How does an antibody hold a surface where leucines sit among charged side chains? Burying hydrocarbon is favorable, but taking water away from a charge is costly unless a partner replaces it. That was the problem posed by this largely helical site on the restriction system protein Mrr-like N-terminal domain-containing protein from a Poribacteria bacterium.

The target sequence was: MNQARLPTKAQLEDKIIEVLLKNRLKNGRDAYMSGPNIGRKIGTYRQPYNTRASDPLSRIHYDILRRLKNEGRVEHSERIGWRLTETEYNGLTLNE

The starting antibody Fv was: VH: QVQLQESGPGLVKPSQTLSLTCTVSAYGRRSFRLENWIRQHPGKGLEWIGYITIDGSTEYNPSLKSRVTISRDTSKNQFSLKLSSVTAADTAVYYCARGLIFLGFKSWGQGTTLTVSS VL: DIQMTQSPSSLSASVGDRVTITCRASQNISNFLAWYQQKPGKVPKPLIYSASRLQSGVPSRFSGSGSGTDFTLTISSLQPEDVATYFCHQIDSSSTTFGAGTKLELK

Predicted structure:
């Protein structure tokens, strides 16, 4: 039986990689995606409706992004956001 | 390069369930692999049947969904197709293929002919 | 469901001709479209992914273009070994669909 519970950390990692892969394929090598936009695409981000600091759900995917960065799978540009590293992209797109 | 090989009975009678197995030479645990079944009717085009992921999630062609089950056995590097209540319209060459999400079907099996005949 | 309309259904051309095959999606699929070549009696072979990117080992005379709903496969100079049926394939949705195919023959 499919259990529609909260996604696991591994499932969120896969969704982040999927979103960044789709962005790279659609928009090219130089395409980055902002942290808030990643959160919206994977369903963890909500725009704060009371104007305080970012929603705690936004922090969850940032923790995952930091781990992926430490693993060499994503990279960050302070001006623009996140993208797959070339190593990760090549590993995902090479025929095996 | 990964290799895929279909196996199955060749001939099935109407109303029975066809069962095909695809054996994959190298399985690995890549999250974005899609193990697919596709068929091609005589003299016609390709029809996607469905896929299964490494985690066991499936997606099926809506036109076939009520009759299709795709499953996998990772200990044998295999995934399988069951299609119930077959008719002559299900006569086709059946292919298994490995795809990557967004990137299409990279590797194809040789295909196996299935004939539905009284 | 995303429908893929492929045209022409068949065509004949001479060696050296420029050949163009088109595929139209019923809705915007960005560039998530692949092309396959199926020679007579053979299994389909991937040619192009992401609308315009050649698979490894595919001759440079093949090219793909398009985005959104309209896509084109071009063979710049037809060779005898290019006799085949060509299929487009949308992969934007989890329920992927193929075009009906274009049979390419030599004159």
């Amino acid at each position: 039986m499919n259990q529609a519970r909260l996604p696991t950390k591994a499932q969120l990692e896969d969704k982040i990689i999927e979103v960044l892969l789709k962005n790279r394929l659609k928009n090219g090598r130089d395409a980055y995606m902002s942290g808030p936009n990643i959160g919206r695409k994977i369903g963890t981000y909500r725009q704060p409706y009371n104007t305080r600091a970012s929603d705690p759900l936004s922090r969850i995917h940032y923790d995952i992004l930091r781990r992926l960065k430490n693993e060499g799978r994503v990279e960050h540009s302070e001006r623009i956001g996140w993208r797959l590293t070339e190593t990760e992209y090549n590993g995902l797109t090479l025929n095996e | 390069q990964v290799q895929l090989q279909e196996s199955g009975p060749g001939l099935v009678k109407p109303s029975q369930t066809l069962s095909l197995t695809c054996t994959v030479s190298a399985y690995g645990r890549r999250s974005f692999r899609l193990e697919n079944w596709i068929r091609q009717h005589p003299g016609k085009g390709l029809e996607w049947i469905g896929y299964i992921t490494i985690d066991g999630s499936t997606e099926y062609n809506p036109s076939l969904k009520s009759r299709v089950t795709i499953s996998r056995d990772t200990s044998k590097n295999q995934f399988s197709l069951k299609l119930s209540s077959v008719t002559a319209a299900d006569t086709a060459v059946y292919y298994c293929a490995r795809g990557l999400i967004f990137l299409g079907f990279k590797s194809w099996g040789q295909g196996t002919t299935l004939t539905v005949s009284s | 469901d995303i429908q893929m309309t492929q045209s022409p259904s068949s065509l004949s051309a001479s060696v050296g001709d420029r050949v163009t095959i088109t595929c139209r999606a019923s809705q915007n699929i960005s560039n998530f479209l692949a092309w396959y070549q199926q020679k007579p009696g053979k299994v389909p072979k991937p040619l192009i992914y992401s609308a315009s990117r050649l698979q490894s080992g595919v001759p440079s005379r093949f090219s793909g273009s398009g985005s959104g709903t309209d896509f084109t496969l071009t063979i710049s100079s037809l060779q005898p070994e290019d006799v085949a049926t060509y299929f487009c394939h949308q992969i934007d949705s989890s329920s992927t669909t193929f075009g009906a195919g274009t049979k390419l023959e030599l004159k």

Every structure here, and every gain, loss or tie, was computed rather than measured. Binder residues carry HC or LC, for heavy or light chain, and are numbered sequentially along each; unprefixed residues are the target's. In each round, a script altered the best design so far, the parent.

## Round 1: LC 31

With LC asparagine 31 to tryptophan, the binder was predicted to grip the target far worse. In CDR-L1, the asparagine had hydrogen-bonded to the backbone of Leu25. The variant could not be placed reliably, perhaps because a bulky indole could not fit where a small amide had reached the backbone. The change was dropped.

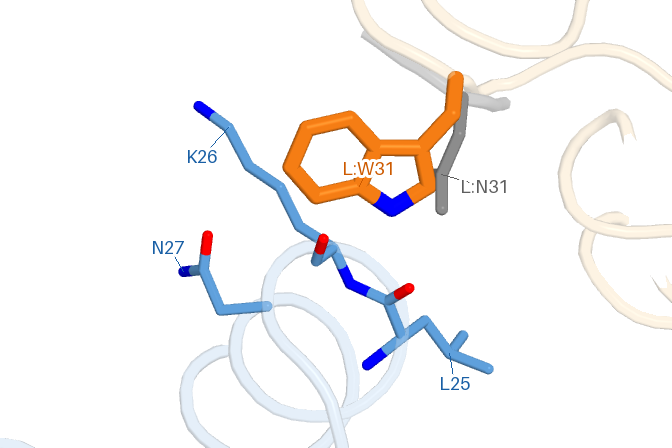
LC asparagine 31 to tryptophan, overlaid on the parent's pose, with the old side chain gray, the new one orange, and target Leu25, Lys26 and Asn27 blue. The close-ups each come from a single predicted structure, whose polar contacts are dashed; the text follows the consensus of the predictions, so the two can differ.

## Round 2: HC 33 and 100

For the variant with HC arginine 33 to tyrosine and HC leucine 100 to glutamine, the modelled interface bound worse. In CDR-H1, the tyrosine hydrogen-bonded to and rested against Glu96, which the arginine had only grazed, and HC Arg98 gained a salt bridge there. In CDR-H3, the glutamine traded packing against Thr93 for a hydrogen bond to Leu92's backbone. The new polar contacts may not have repaid the lost packing. Neither change was kept.

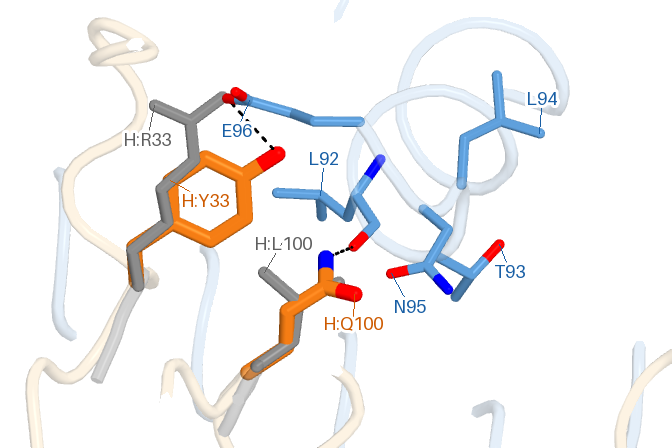
HC arginine 33 to tyrosine and HC leucine 100 to glutamine, beside Leu92 through Glu96.

## Round 3: HC 107 and LC 30

One would have expected HC serine 107 to arginine, with LC serine 30 to asparagine, to weaken binding relative to the parent. The CDR-H3 serine's hydrogen bond to Asn95 vanished, while the CDR-L1 asparagine still lay against Lys26. CDR-H1 gained contacts with Asp14 and Leu92, but HC Phe102 left Glu18. The losses apparently weighed more, and the parent stayed.

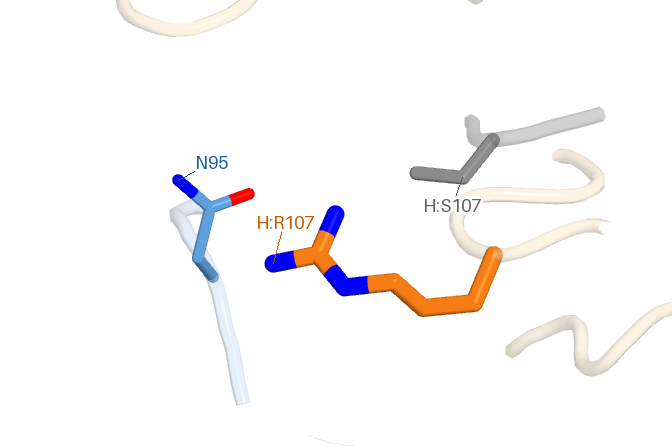
HC serine 107 to arginine, beside Asn95.

## Round 4: HC 102

With HC phenylalanine 102 to lysine, the predicted grip was far weaker. This CDR-H3 ring had lain along a helix, across Glu18, Leu21, Lys22 and Leu25. No convincing pose emerged for the variant, which was discarded. A positive charge probably suited neither the leucines nor Lys22.

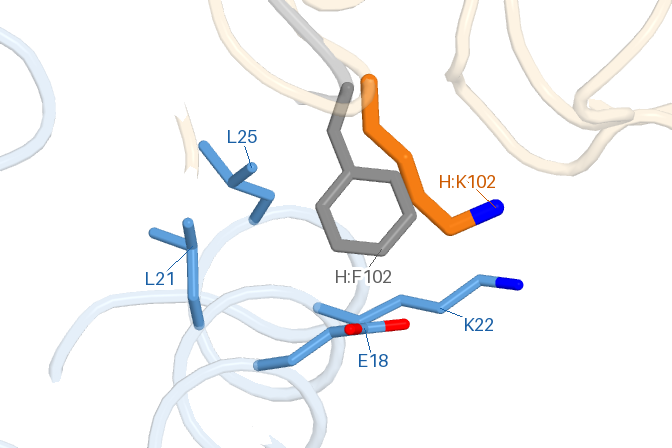
HC phenylalanine 102 to lysine, overlaid on the parent's pose beside Glu18, Leu21, Lys22 and Leu25.

## Round 5: HC 32 and 100

For the variant with HC phenylalanine 32 to valine and HC leucine 100 to isoleucine, the computed interface bound better. The CDR-H1 ring had touched Asp14, Ile17, Glu18 and Leu92; valine kept only Leu92. Isoleucine preserved the packing against Thr93, and HC Arg30 settled onto Leu92, though near the like-charged Arg73. A smaller side chain may have left the acids better hydrated, or beta-branching may have steadied the loops, but neither change was tested alone. This became the parent.

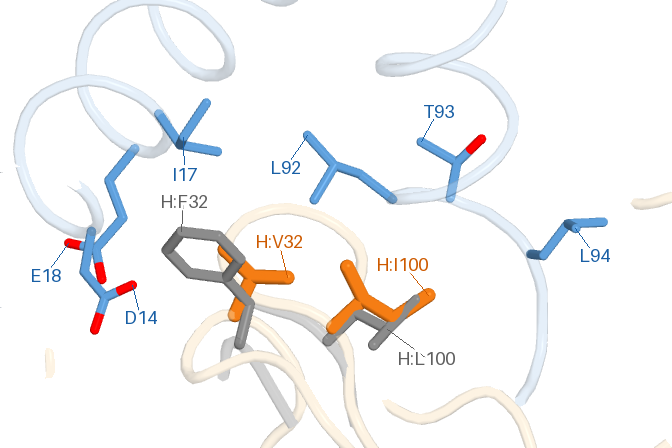
HC phenylalanine 32 to valine and HC leucine 100 to isoleucine, with Asp14, Ile17, Glu18, Leu92 and Thr93.

## Round 6: HC 34 and 102

One would have expected the variant with HC leucine 34 to arginine and HC phenylalanine 102 to tyrosine to bind about as tightly as the parent. The CDR-H1 leucine had no lasting contact, whereas arginine formed a salt bridge with Glu18. Tyrosine kept Lys22 and Leu25 but lost Glu18 and Leu21. Gain and loss plausibly cancelled, and the parent was retained.

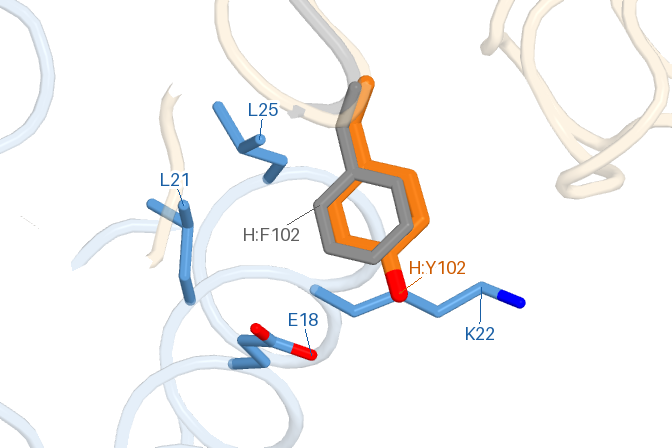
HC phenylalanine 102 to tyrosine, beside Glu18, Leu21, Lys22 and Leu25.

## Round 7: HC 31

With HC serine 31 to aspartate, the binder was predicted to hold the target less well. This CDR-H1 serine had hydrogen-bonded to Asp14. Aspartate lost that bond and put negative charge near Glu13, Asp14 and Glu88. Those costs likely outweighed its new salt bridge with Arg73, and serine stayed.

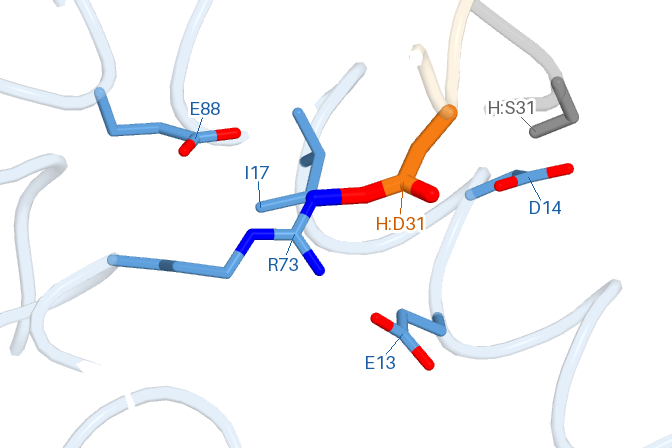
HC serine 31 to aspartate, with the parent overlaid on the new pose, among Glu13, Asp14, Arg73 and Glu88.

## Round 8: LC 32

For the LC phenylalanine 32 to lysine variant, predicted binding was far worse. The CDR-L1 ring had covered Lys22, Leu25 and Lys26. The variant had no dependable pose, but a cation between two lysines would presumably be repelled where a ring could rest on their hydrocarbon stems. The ring was kept.

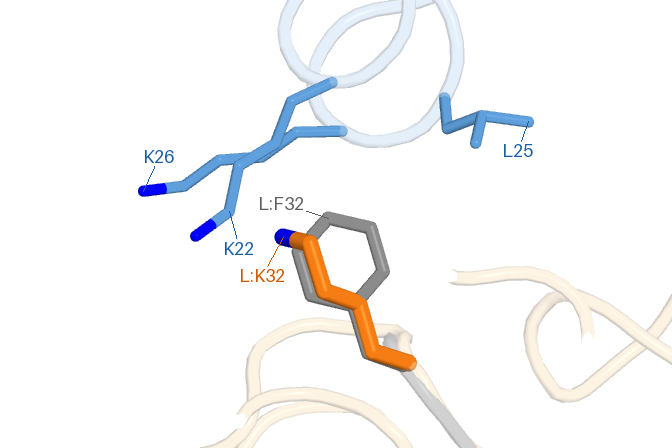
LC phenylalanine 32 to lysine, overlaid on the parent's pose beside Lys22, Leu25 and Lys26.

## Round 9: HC 102 and LC 92

One would have expected HC phenylalanine 102 to leucine, with LC aspartate 92 to serine, to loosen the parent's hold. Leucine reached only Lys22 and Leu25, and serine gave up CDR-L3's salt bridge with Lys22. LC Phe32 also lost Lys22, although HC Val32 gained Glu18. Either change could have been responsible, and both were dropped.

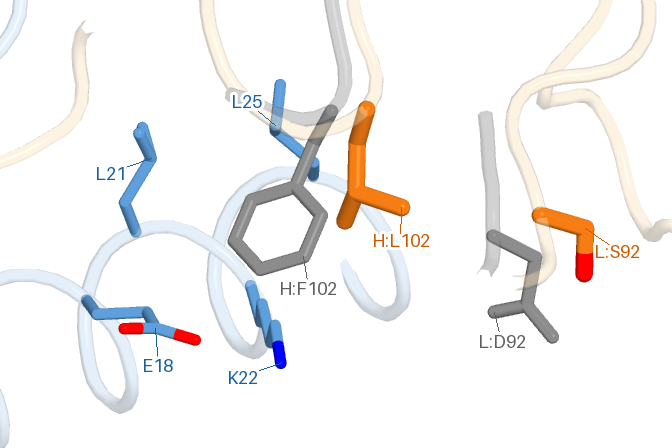
HC phenylalanine 102 to leucine and LC aspartate 92 to serine, with Glu18, Leu21, Lys22 and Leu25.

## Round 10: HC 31 and LC 92

With HC serine 31 to arginine and LC aspartate 92 to asparagine, the modelled grip weakened. Arginine touched Asp14 but, despite its opposite charge, formed no salt bridge to replace the serine's hydrogen bond. The neutral asparagine lost the pairing with Lys22. Both losses may have mattered, and the parent stood.

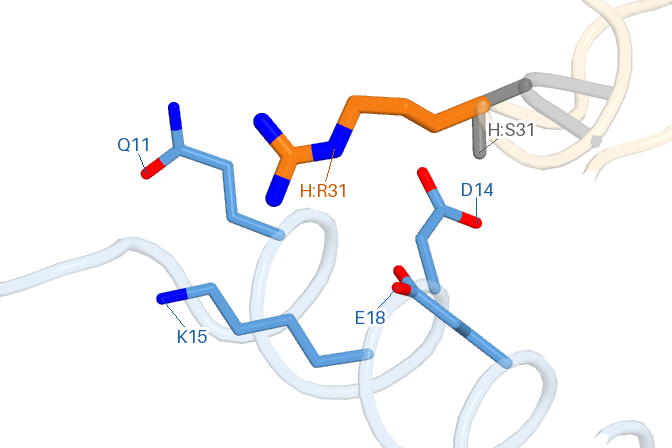
HC serine 31 to arginine, near Gln11, Asp14, Lys15 and Glu18.

## Round 11: HC 98

For the HC arginine 98 to asparagine variant, the computed interface bound worse. This CDR-H3 arginine had merely brushed Glu96, yet without it the binder shifted and HC Val32 came off Leu92. The arginine, which was retained, may have supported the loops indirectly.

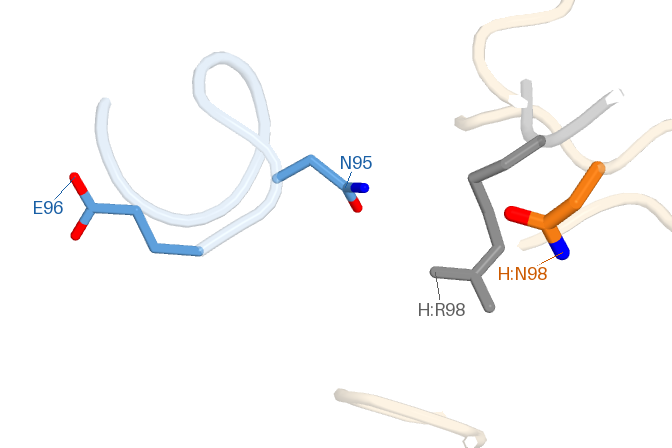
HC arginine 98 to asparagine, near Asn95 and Glu96.

## Round 12: HC 102

One would have expected HC phenylalanine 102 to tyrosine, on its own, to give weaker binding than the parent. Contact with Glu18 and Leu21 again disappeared, perhaps because the hydroxyl displaced the ring. Comparison with round 6 suggested that HC Arg34 had offset this cost there. Phenylalanine stayed.

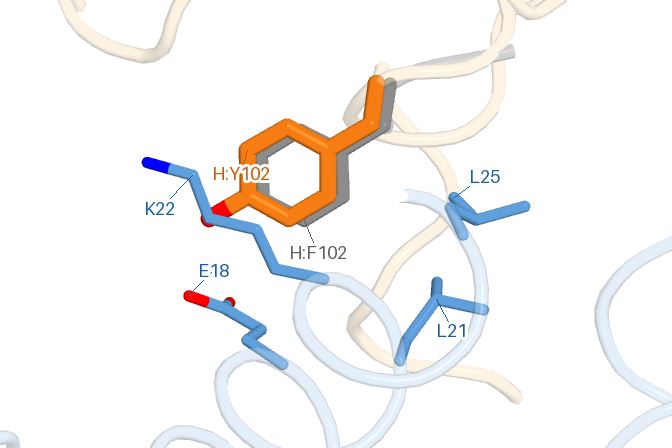
HC phenylalanine 102 to tyrosine, with Glu18, Leu21, Lys22 and Leu25.

## Round 13: HC 30 and LC 32

With HC arginine 30 to glutamine and LC phenylalanine 32 to tyrosine, the predicted grip fell sharply. The CDR-H1 arginine had paired with Glu88 and leaned on Leu92, while the ring had covered Leu25 and its neighboring lysines. Without a trustworthy pose, the contacts could not say which change hurt. Neither was carried forward.

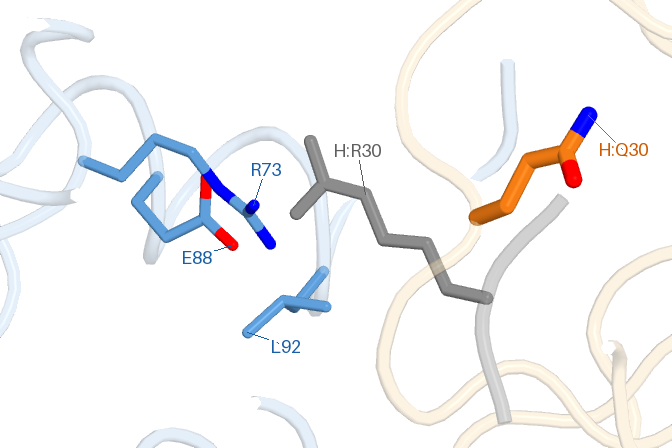
HC arginine 30 to glutamine, near Arg73, Glu88 and Leu92.

## Round 14: HC 103 and LC 50

For the variant with HC leucine 103 to aspartate and LC serine 50 to glutamate, modelled binding was far worse. The CDR-H3 leucine had spanned Leu25 and Thr93, and the CDR-L2 serine had skimmed Leu25. The variant's placement was uncertain, but two carboxylates beside that leucine would probably be costly to bury. Both were rejected.

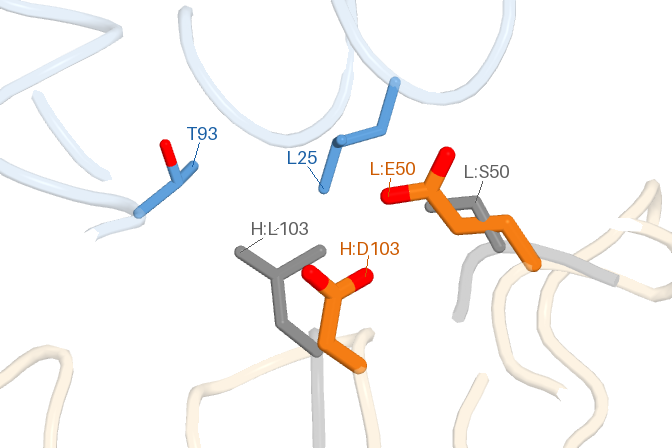
HC leucine 103 to aspartate and LC serine 50 to glutamate, with Leu25 and Thr93.

## Round 15: HC 30

One would have expected the HC arginine 30 to isoleucine variant to bind more weakly than the parent. Isoleucine only grazed Gly91, Leu92 and Asn95, and the Glu88 salt bridge was gone. HC Val32 gained Glu18, but HC Arg29 now approached Arg73, so repulsion likely persisted without the compensating attraction. The parent remained.

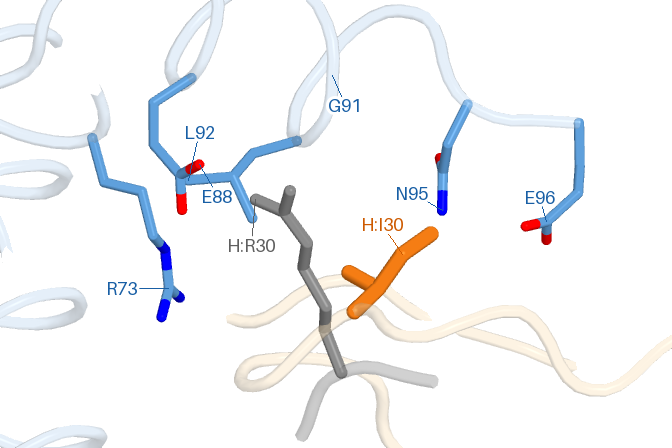
HC arginine 30 to isoleucine, among Arg73, Glu88, Gly91, Leu92 and Asn95.

## Round 16: LC 50

With LC serine 50 to threonine, the binder was predicted to grip better. Both side chains made only glancing contact with Leu25, so the local contacts did not explain the gain. Farther away, HC Arg33 gained a hydrogen bond to Leu94's backbone and HC Arg30 left Leu92, suggesting a subtle resettling. The change was kept.

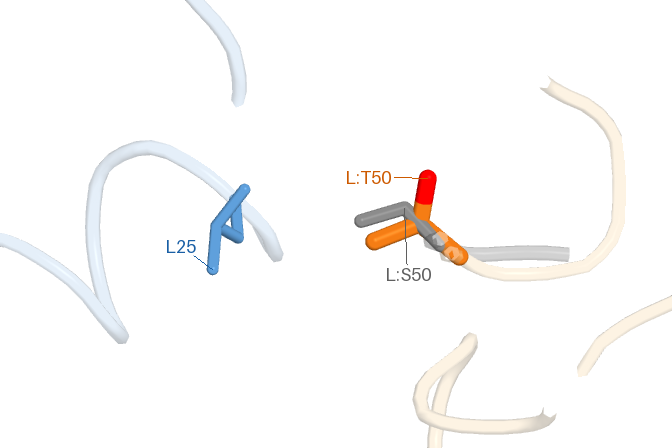
LC serine 50 to threonine, beside Leu25.

## The design and the site

The best design overall was: VH: QVQLQESGPGLVKPSQTLSLTCTVSAYGRRSVRLENWIRQHPGKGLEWIGYITIDGSTEYNPSLKSRVTISRDTSKNQFSLKLSSVTAADTAVYYCARGIIFLGFKSWGQGTTLTVSS VL: DIQMTQSPSSLSASVGDRVTITCRASQNISNFLAWYQQKPGKVPKPLIYTASRLQSGVPSRFSGSGSGTDFTLTISSLQPEDVATYFCHQIDSSSTTFGAGTKLELK

It carried HC phenylalanine 32 to valine, HC leucine 100 to isoleucine and LC serine 50 to threonine. It was predicted to bind far better than the start, with moderate confidence in the modelled interface.

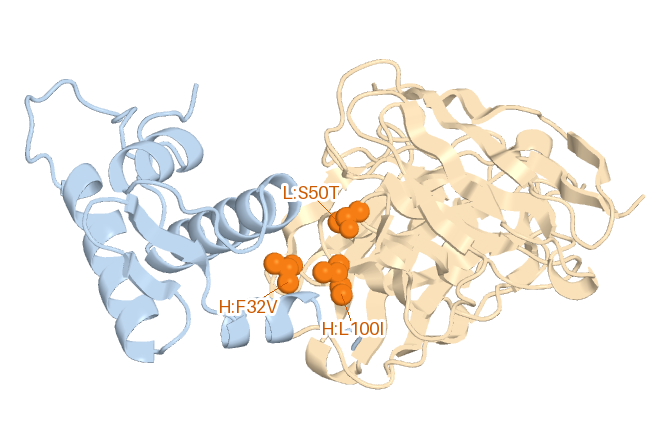
The whole final complex, with the target pale blue, the binder pale orange and the changed side chains as orange spheres.

So what did this target want? The predictions favored nonpolar cover around Leu25, from HC Phe102, HC Leu103 and LC Phe32. Of the residues tried at HC 102, only phenylalanine was seen to reach Leu21. They also favored HC Val32 and HC Ile100, as a pair, against Leu92 and Thr93, and a small, neutral threonine at LC 50.

Around that core, they favored well-placed polar partners: LC Asn31 for Leu25's backbone, HC Ser31 for Asp14, HC Arg30 for Glu88, HC Arg98 near Glu96 and, though it was never changed alone, LC Asp92 for Lys22. They disfavored charges on the leucine patch, acid beside the Asp14 cluster, bulk at LC 31, and trading an existing salt bridge for a neutral side chain.